Client: The target is a type II toxin-antitoxin system RelE/ParE family toxin from Lacticaseibacillus.

Target sequence: MEIRFSSRKLARQLLDQSMRVRAFGWVRARRLAMRLDELTAAETLHEISRYPPVRLHILIGDRAGLCAVDVTANWRLVFAGANDYGVRTTDDAVTTKVLLIAVEDYH

Starting nanobody sequence: QVKLEESGGGSVQAGGSLRLSCAASGHDIVGLYMGWFRQVPGKEREGVARIGGLTGQTWYADSVRDRFTISQDNAKNTVYLQMNSLKLEDTAIYYCTLKYVYLNDNPPSPLVWGQGTQVTVSS

Predicted starting complex, target first:
Amino acid sequence: MEIRFSSRKLARQLLDQSMRVRAFGWVRARRLAMRLDELTAAETLHEISRYPPVRLHILIGDRAGLCAVDVTANWRLVFAGANDYGVRTTDDAVTTKVLLIAVEDYH
Amino acid sequence: QVKLEESGGGSVQAGGSLRLSCAASGHDIVGLYMGWFRQVPGKEREGVARIGGLTGQTWYADSVRDRFTISQDNAKNTVYLQMNSLKLEDTAIYYCTLKYVYLNDNPPSPLVWGQGTQVTVSS
Repeated sequence: MEIRFSSRKLARQLLDQSMRVRAFGWVRARRLAMRLDELTAAETLHEISRYPPVRLHILIGDRAGLCAVDVTANWRLVFAGANDYGVRTTDDAVTTKVLLIAVEDYH
Repeated sequence: QVKLEESGGGSVQAGGSLRLSCAASGHDIVGLYMGWFRQVPGKEREGVARIGGLTGQTWYADSVRDRFTISQDNAKNTVYLQMNSLKLEDTAIYYCTLKYVYLNDNPPSPLVWGQGTQVTVSS
């Protein structure tokens, strides 16, 4: 899928190994690299596993309409999905674009 | 601009092997995805193999699983496709692909295509 970043800081943290380790520590940095490679390689969001360790899911409440994948037990990569026309969607089968928003501690 | 140069195509008998190479001529870019597609004339392009630029994780089409191996040499910005146990149906033009991002650029990264290299498998 097409990958975009919500900020330059997030882009550097996720794309540069040294910055990734510095920001998130070794274990999370490795898992984030795996999630990024998986998201980039997939043609649509439907190819992303809904099972552990990835566990793709749609967020609820004040984050409704956003998606997440697990990084570790308590940490997630949060993103918005869009179709080929850039229209926001949660329909995984037509999601071909991903805007990466945040790496978050989840309680 | 990033350029892709493919090599290693040619003719081989069924059951034989070939190794394709694809070199990205080089900026300090983050390669997020490198892969191989193939096209038989009159058919749509199909994905053959993909490798993740950050981890080296691999994905294969079912038709080539256990026969083809994708690998990378990050020091040379090069991806390889080892094709073993070649079949007549593997005859196609093979295209190397790259998706990359510059750290300071936020527009969509285009998928870059090589010129293609012909693989011909004969009986």

Consultant: All structures and binding outcomes here are computed predictions, and none comes from an assay.

Client: Numbering each chain sequentially, what does Y33Q do in the nanobody's CDR1?

Consultant: It is predicted to improve binding and becomes the reference. Y33 rests on target T40 and A41, while the smaller glutamine touches only T40. Other contacts also disappear, including binder R50's salt bridge to target E47, so the contacts leave the gain unexplained.

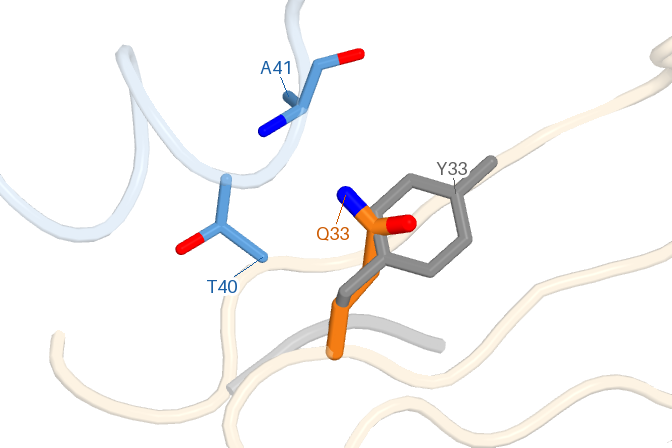
Y33Q beside target T40 and A41, with the old side chain gray, the new one orange and target residues blue. The close-ups each come from a single predicted structure, whose polar contacts are dashed; only those that persist from model to model count as bonds in the text.

Client: What about T55S+L111D?

Consultant: Predicted binding is reduced. In CDR2, serine keeps threonine's hydrogen bonds to target D37 but no longer packs against it. CDR3 position 111 has no steady contact either way. Binder R50 and K99 lose hydrogen bonds to the target backbone, which may matter, but neither mutation can be singled out.

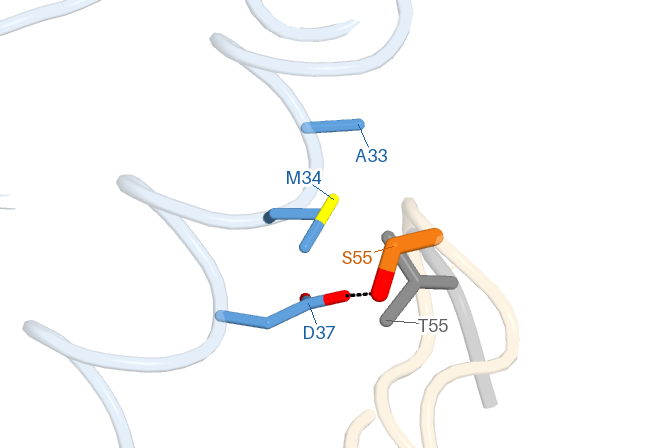
T55S with target A33, M34 and D37.

Client: And D28G+P107L?

Consultant: The pair is predicted to be helpful and joins the reference. CDR1 position 28 makes no steady contact before or after, and in CDR3 the leucine gives up proline's faint touch on target R4. The benefit may come from loop shape or charge, since no new contact explains it.

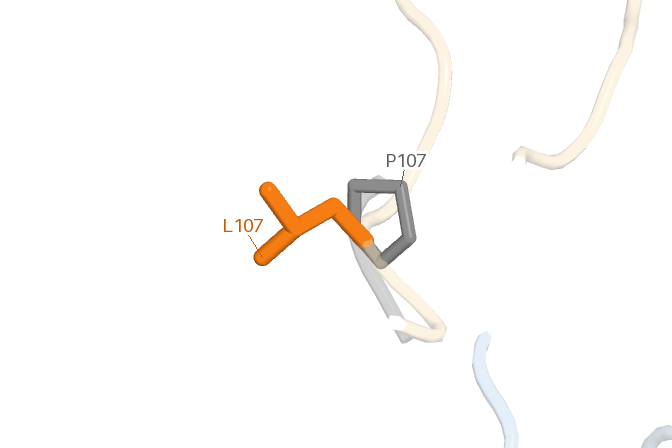
P107L, with no target residue close enough to draw.

Client: How does L54I+V101P fare?

Consultant: Computed binding goes down sharply. In CDR2, isoleucine retains leucine's contacts with target A33, L36 and D37. In CDR3, valine grazes target I3, F5 and L15, whereas proline grazes I3 and T40. The pose shifts, and binder V30 and L103 leave target L15. Proline may distort the loop, though isoleucine's different branching could contribute.

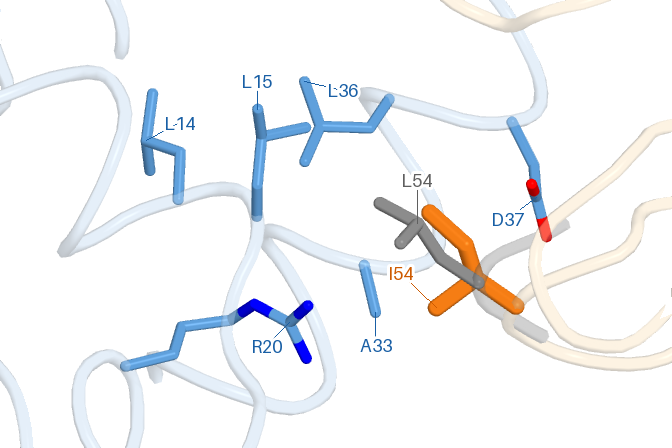
L54I among target L14, L15, R20, A33, L36 and D37.

Client: What happens with K99L in CDR3?

Consultant: It is predicted to impair binding. Both side chains lie against target T40, but only lysine hydrogen-bonds to its backbone. Leucine has no side-chain donor, so that lost bond is the likely cost.

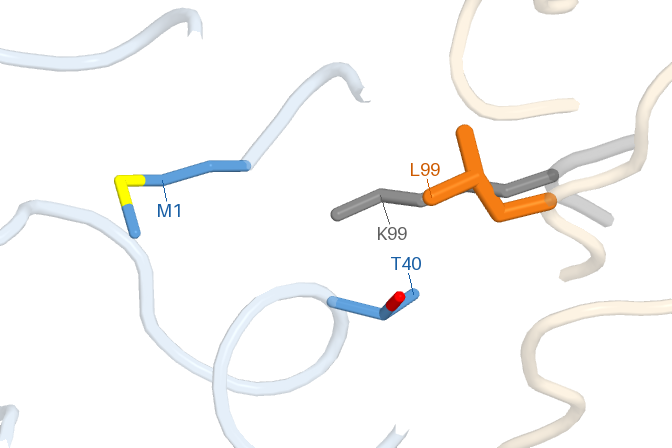
K99L near target M1 and T40.

Client: And L54K?

Consultant: Predicted binding is greatly reduced, and no reliable pose emerges. Leucine sits against target A33, L36 and D37 on a helix. I infer that this largely nonpolar spot accommodates a positive charge poorly, even with the acidic D37 nearby.

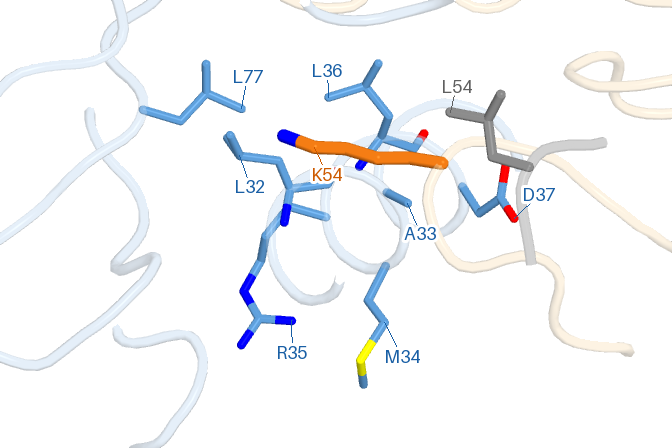
L54K laid onto the reference pose, with target residues including A33, L36 and D37.

Client: What does L54M+L103W do?

Consultant: Predicted binding is essentially unchanged, so the reference stays. Methionine, flexible and nonpolar, preserves leucine's contacts and also reaches target L15. In CDR3, tryptophan extends position 103's contact from target L15 to R12 and D16. The extra surface brings no net gain.

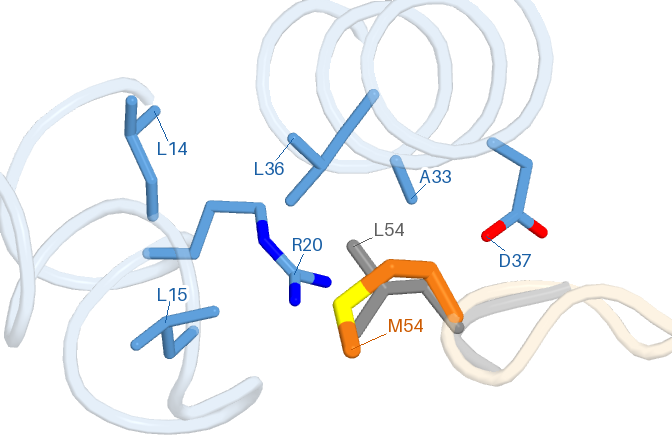
L54M among target L14, L15, R20, A33, L36 and D37.

Client: How about G53L+L54T, both in CDR2?

Consultant: This variant is predicted to be harmful. Glycine's backbone hydrogen bond to target D37 disappears, and the leucine replacing it only brushes that residue. Threonine adds a hydrogen bond to D37 but stops packing on it and on target L36. Either the lost glycine or the thinner nonpolar contact could be responsible.

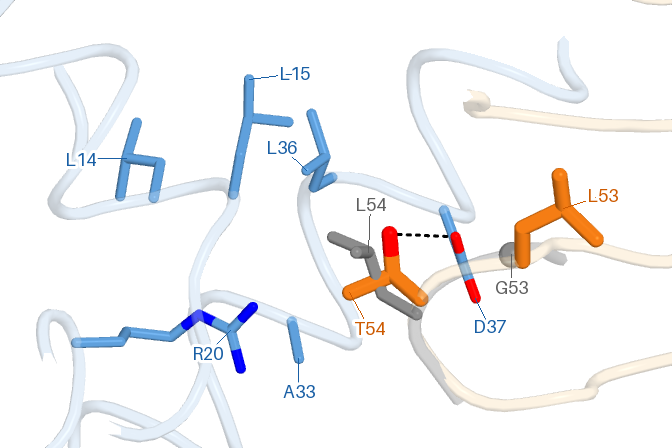
G53L+L54T with target residues including A33, L36 and D37.

Client: And L32Y+G52S?

Consultant: Computed binding goes down a long way. In CDR1, tyrosine trades leucine's contact with target I3 for L15 and T40. In CDR2, serine hydrogen-bonds to target D37, which glycine hardly reaches. However, binder G53 loses its bond to D37, R50 its bond to target A41, and Q33 its contact with target T40. The larger side chains may displace their neighbours.

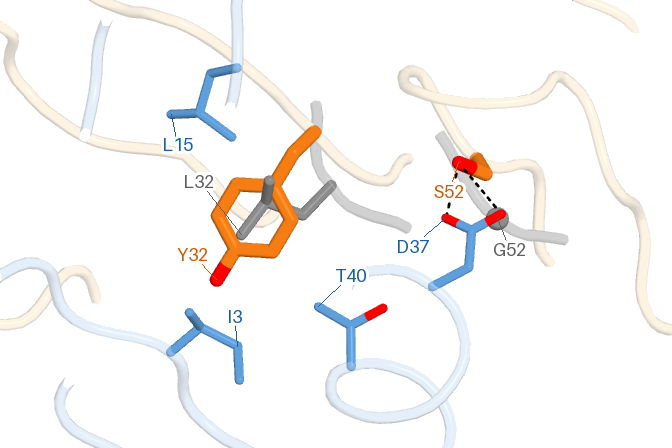
L32Y+G52S with target I3, L15, D37 and T40.

Client: What about G52P alone?

Consultant: It is predicted to impair binding severely. Proline presses on target D37 more than glycine does, but binder G53's bond to D37 and Q33's contact with target T40 vanish, as in the serine variant. Binder V30 also leaves target L15. The loop probably needs glycine's small size or backbone freedom here.

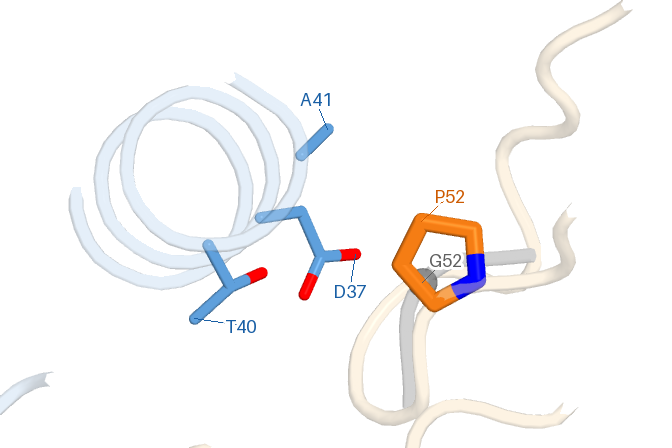
G52P near target D37, T40 and A41.

Client: What comes of T55A+L103F?

Consultant: Predicted binding is much reduced. Alanine keeps the backbone bond to target D37 but lacks the hydroxyl for threonine's second bond. Phenylalanine loses leucine's contact with target L15, and the pose shifts. The missing hydroxyl is a plausible cause, though the two mutations are not separated.

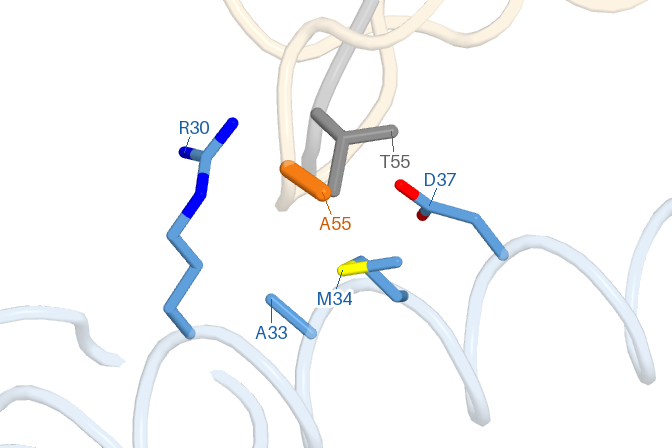
T55A with target R30, A33, M34 and D37.

Client: And N106R in CDR3?

Consultant: It is predicted to be harmless, with no real gain, and is not kept. Asparagine touches target F5 and bonds to its backbone. The longer arginine lies along target F5 through R8 and bonds to the S6 backbone instead, while binder L103 leaves target L15. The gains and losses seem to cancel.

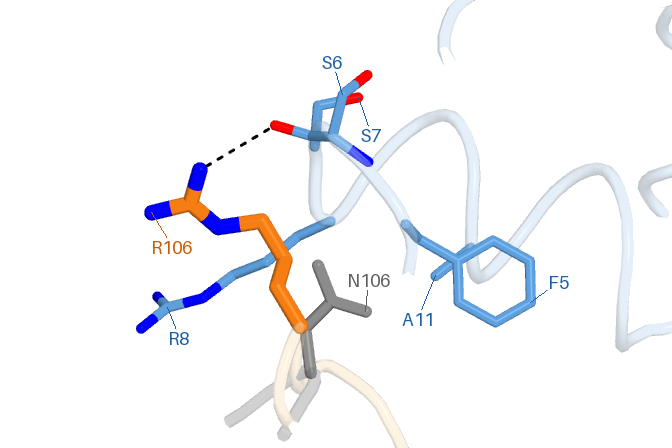
N106R beside target F5, S6, S7, R8 and A11.

Client: How does R50Y+L54H fare?

Consultant: Computed binding goes down steeply. In CDR2, arginine supplies a salt bridge to target E43 and a hydrogen bond to the A41 backbone, and tyrosine replaces neither. Histidine keeps leucine's contacts, adding target L15 and a hydrogen bond to R20. Losing arginine may dominate, but a polar ring at 54 could also carry a cost.

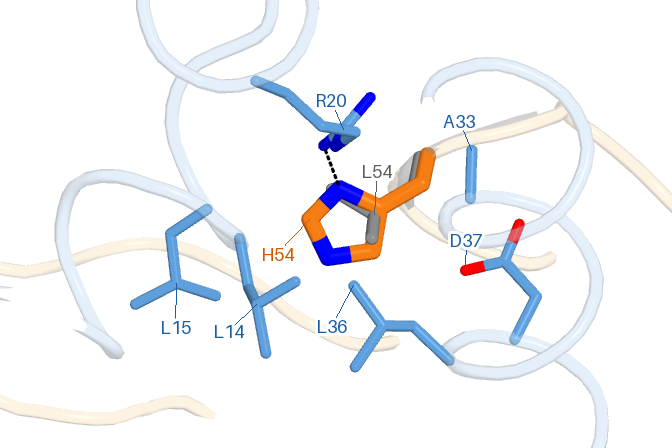
L54H among target L14, L15, R20, A33, L36 and D37.

Client: What about L32A?

Consultant: That mutation is predicted to be harmful. Leucine rests on target I3, which alanine appears too short to reach. Binder V101 picks up I3, but V30 loses target L15. Leucine's bulk probably helps seat CDR1 on this nonpolar patch.

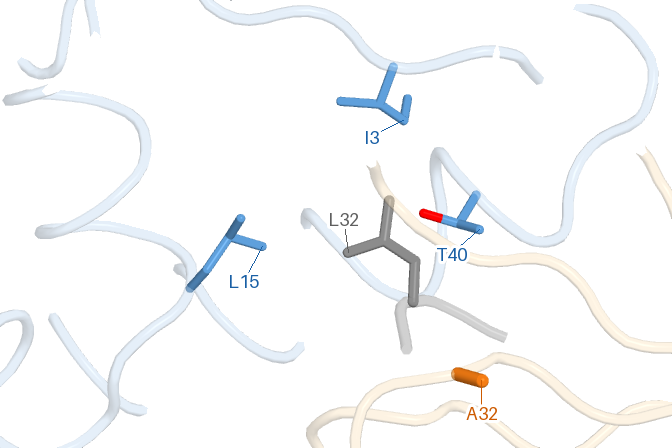
L32A near target I3, L15 and T40.

Client: And L54K+N106Y?

Consultant: Predicted binding is drastically reduced. With no dependable pose, nothing can be said about what replaces leucine's helix contacts or asparagine's bond to target F5. L54K behaves this way alone, so it could account for the result, and tyrosine evidently does not rescue it.

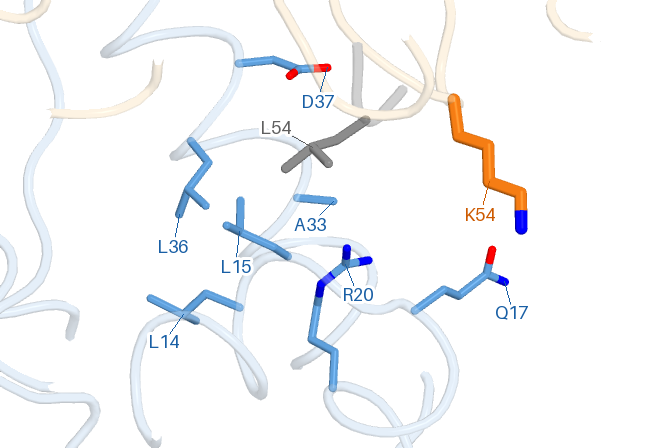
L54K laid onto the reference pose, with target residues including L15, A33, L36 and D37.

Client: What does V30L+T55S do?

Consultant: The pair is predicted to improve binding and is carried into the reference. In CDR1, leucine touches target L15 as valine does, while serine retains both hydrogen bonds to target D37. Binder Q57 gains packing and a hydrogen bond with target M34, and N106 reaches target A11. Binder G53 loses its bond to D37, N106 its bond to target F5, and L103 its contact with L15. Since T55S also appears in a variant predicted to bind less well, its own effect remains uncertain.

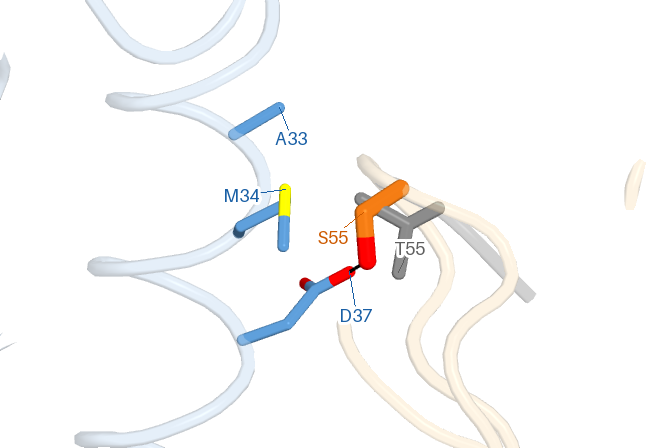
T55S with target A33, M34 and D37.

Client: How about S55G+P108G?

Consultant: Computed binding goes down heavily, and the model finds no trustworthy pose. Glycine removes the serine hydroxyl that bonds to target D37, and in CDR3 the proline ring that rests on target E2 and R4. Two new glycines may also loosen the loops.

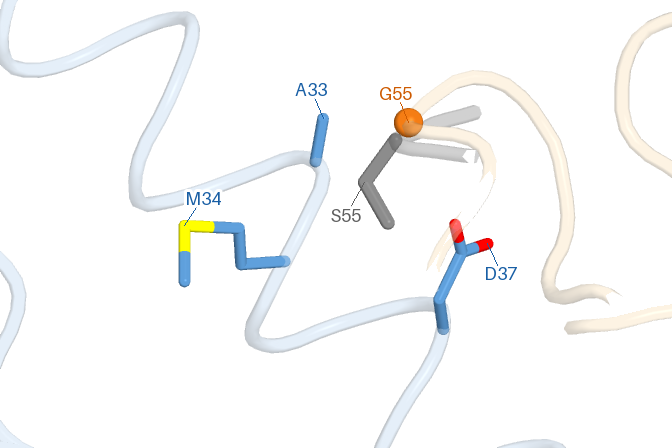
S55G laid onto the reference pose, with target A33, M34 and D37.

Client: And L30V+Q57S?

Consultant: Predicted binding is reduced. Valine still touches target L15. In CDR2, glutamine bonds to the target M34 backbone and lies against M34 and E38, whereas the short serine only skims D37. Binder Q33 and R50 also lose contacts around target T40 and A41. Glutamine's reach probably matters, though the reversal at 30 may share the cost.

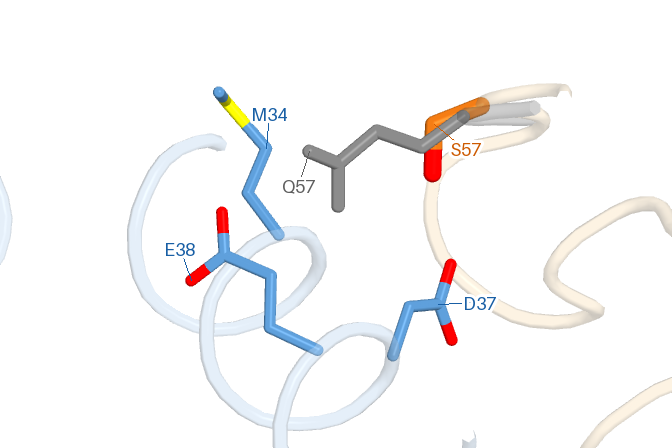
Q57S near target M34, D37 and E38.

Client: Which design comes out best overall?

Consultant: The one carrying D28G+V30L+Y33Q+T55S+P107L. Its predicted binding is greatly improved over the start, and its modelled interface is confident.

Its sequence: QVKLEESGGGSVQAGGSLRLSCAASGHGILGLQMGWFRQVPGKEREGVARIGGLSGQTWYADSVRDRFTISQDNAKNTVYLQMNSLKLEDTAIYYCTLKYVYLNDNLPSPLVWGQGTQVTVSS

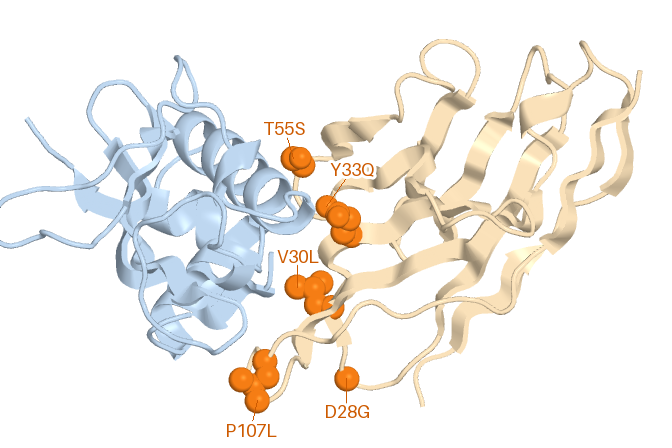
The whole final complex, with the target pale blue, the binder pale orange and side chains that differ from the start as orange spheres.

Client: What does this target want from a binder?

Consultant: The predictions favor a close fit to the target helix running from A33 to A41, centred on D37. On the binder, that means a nonpolar leucine or perhaps methionine at 54, a small hydroxyl side chain at 55, and glycine at 52 and probably 53. Q57 reaches target M34, and W59, never varied, covers target D37, E38 and A41. Long hydrogen-bond donors, R50 and K99, meet the backbone of target A41 and T40, where glutamine is preferred to tyrosine at binder position 33.

Around that core, the predictions favor leucine at binder positions 30, against target L15, and 32, with P108 against target E2 and R4. Positions 103 and 106 can accept some larger side chains, without evident benefit. They disfavor lysine at 54, proline at 52, alanine at 32 and leucine at 99. Removing the hydroxyl at 55 or the arginine at 50 also looks costly, although that evidence comes only from paired mutations.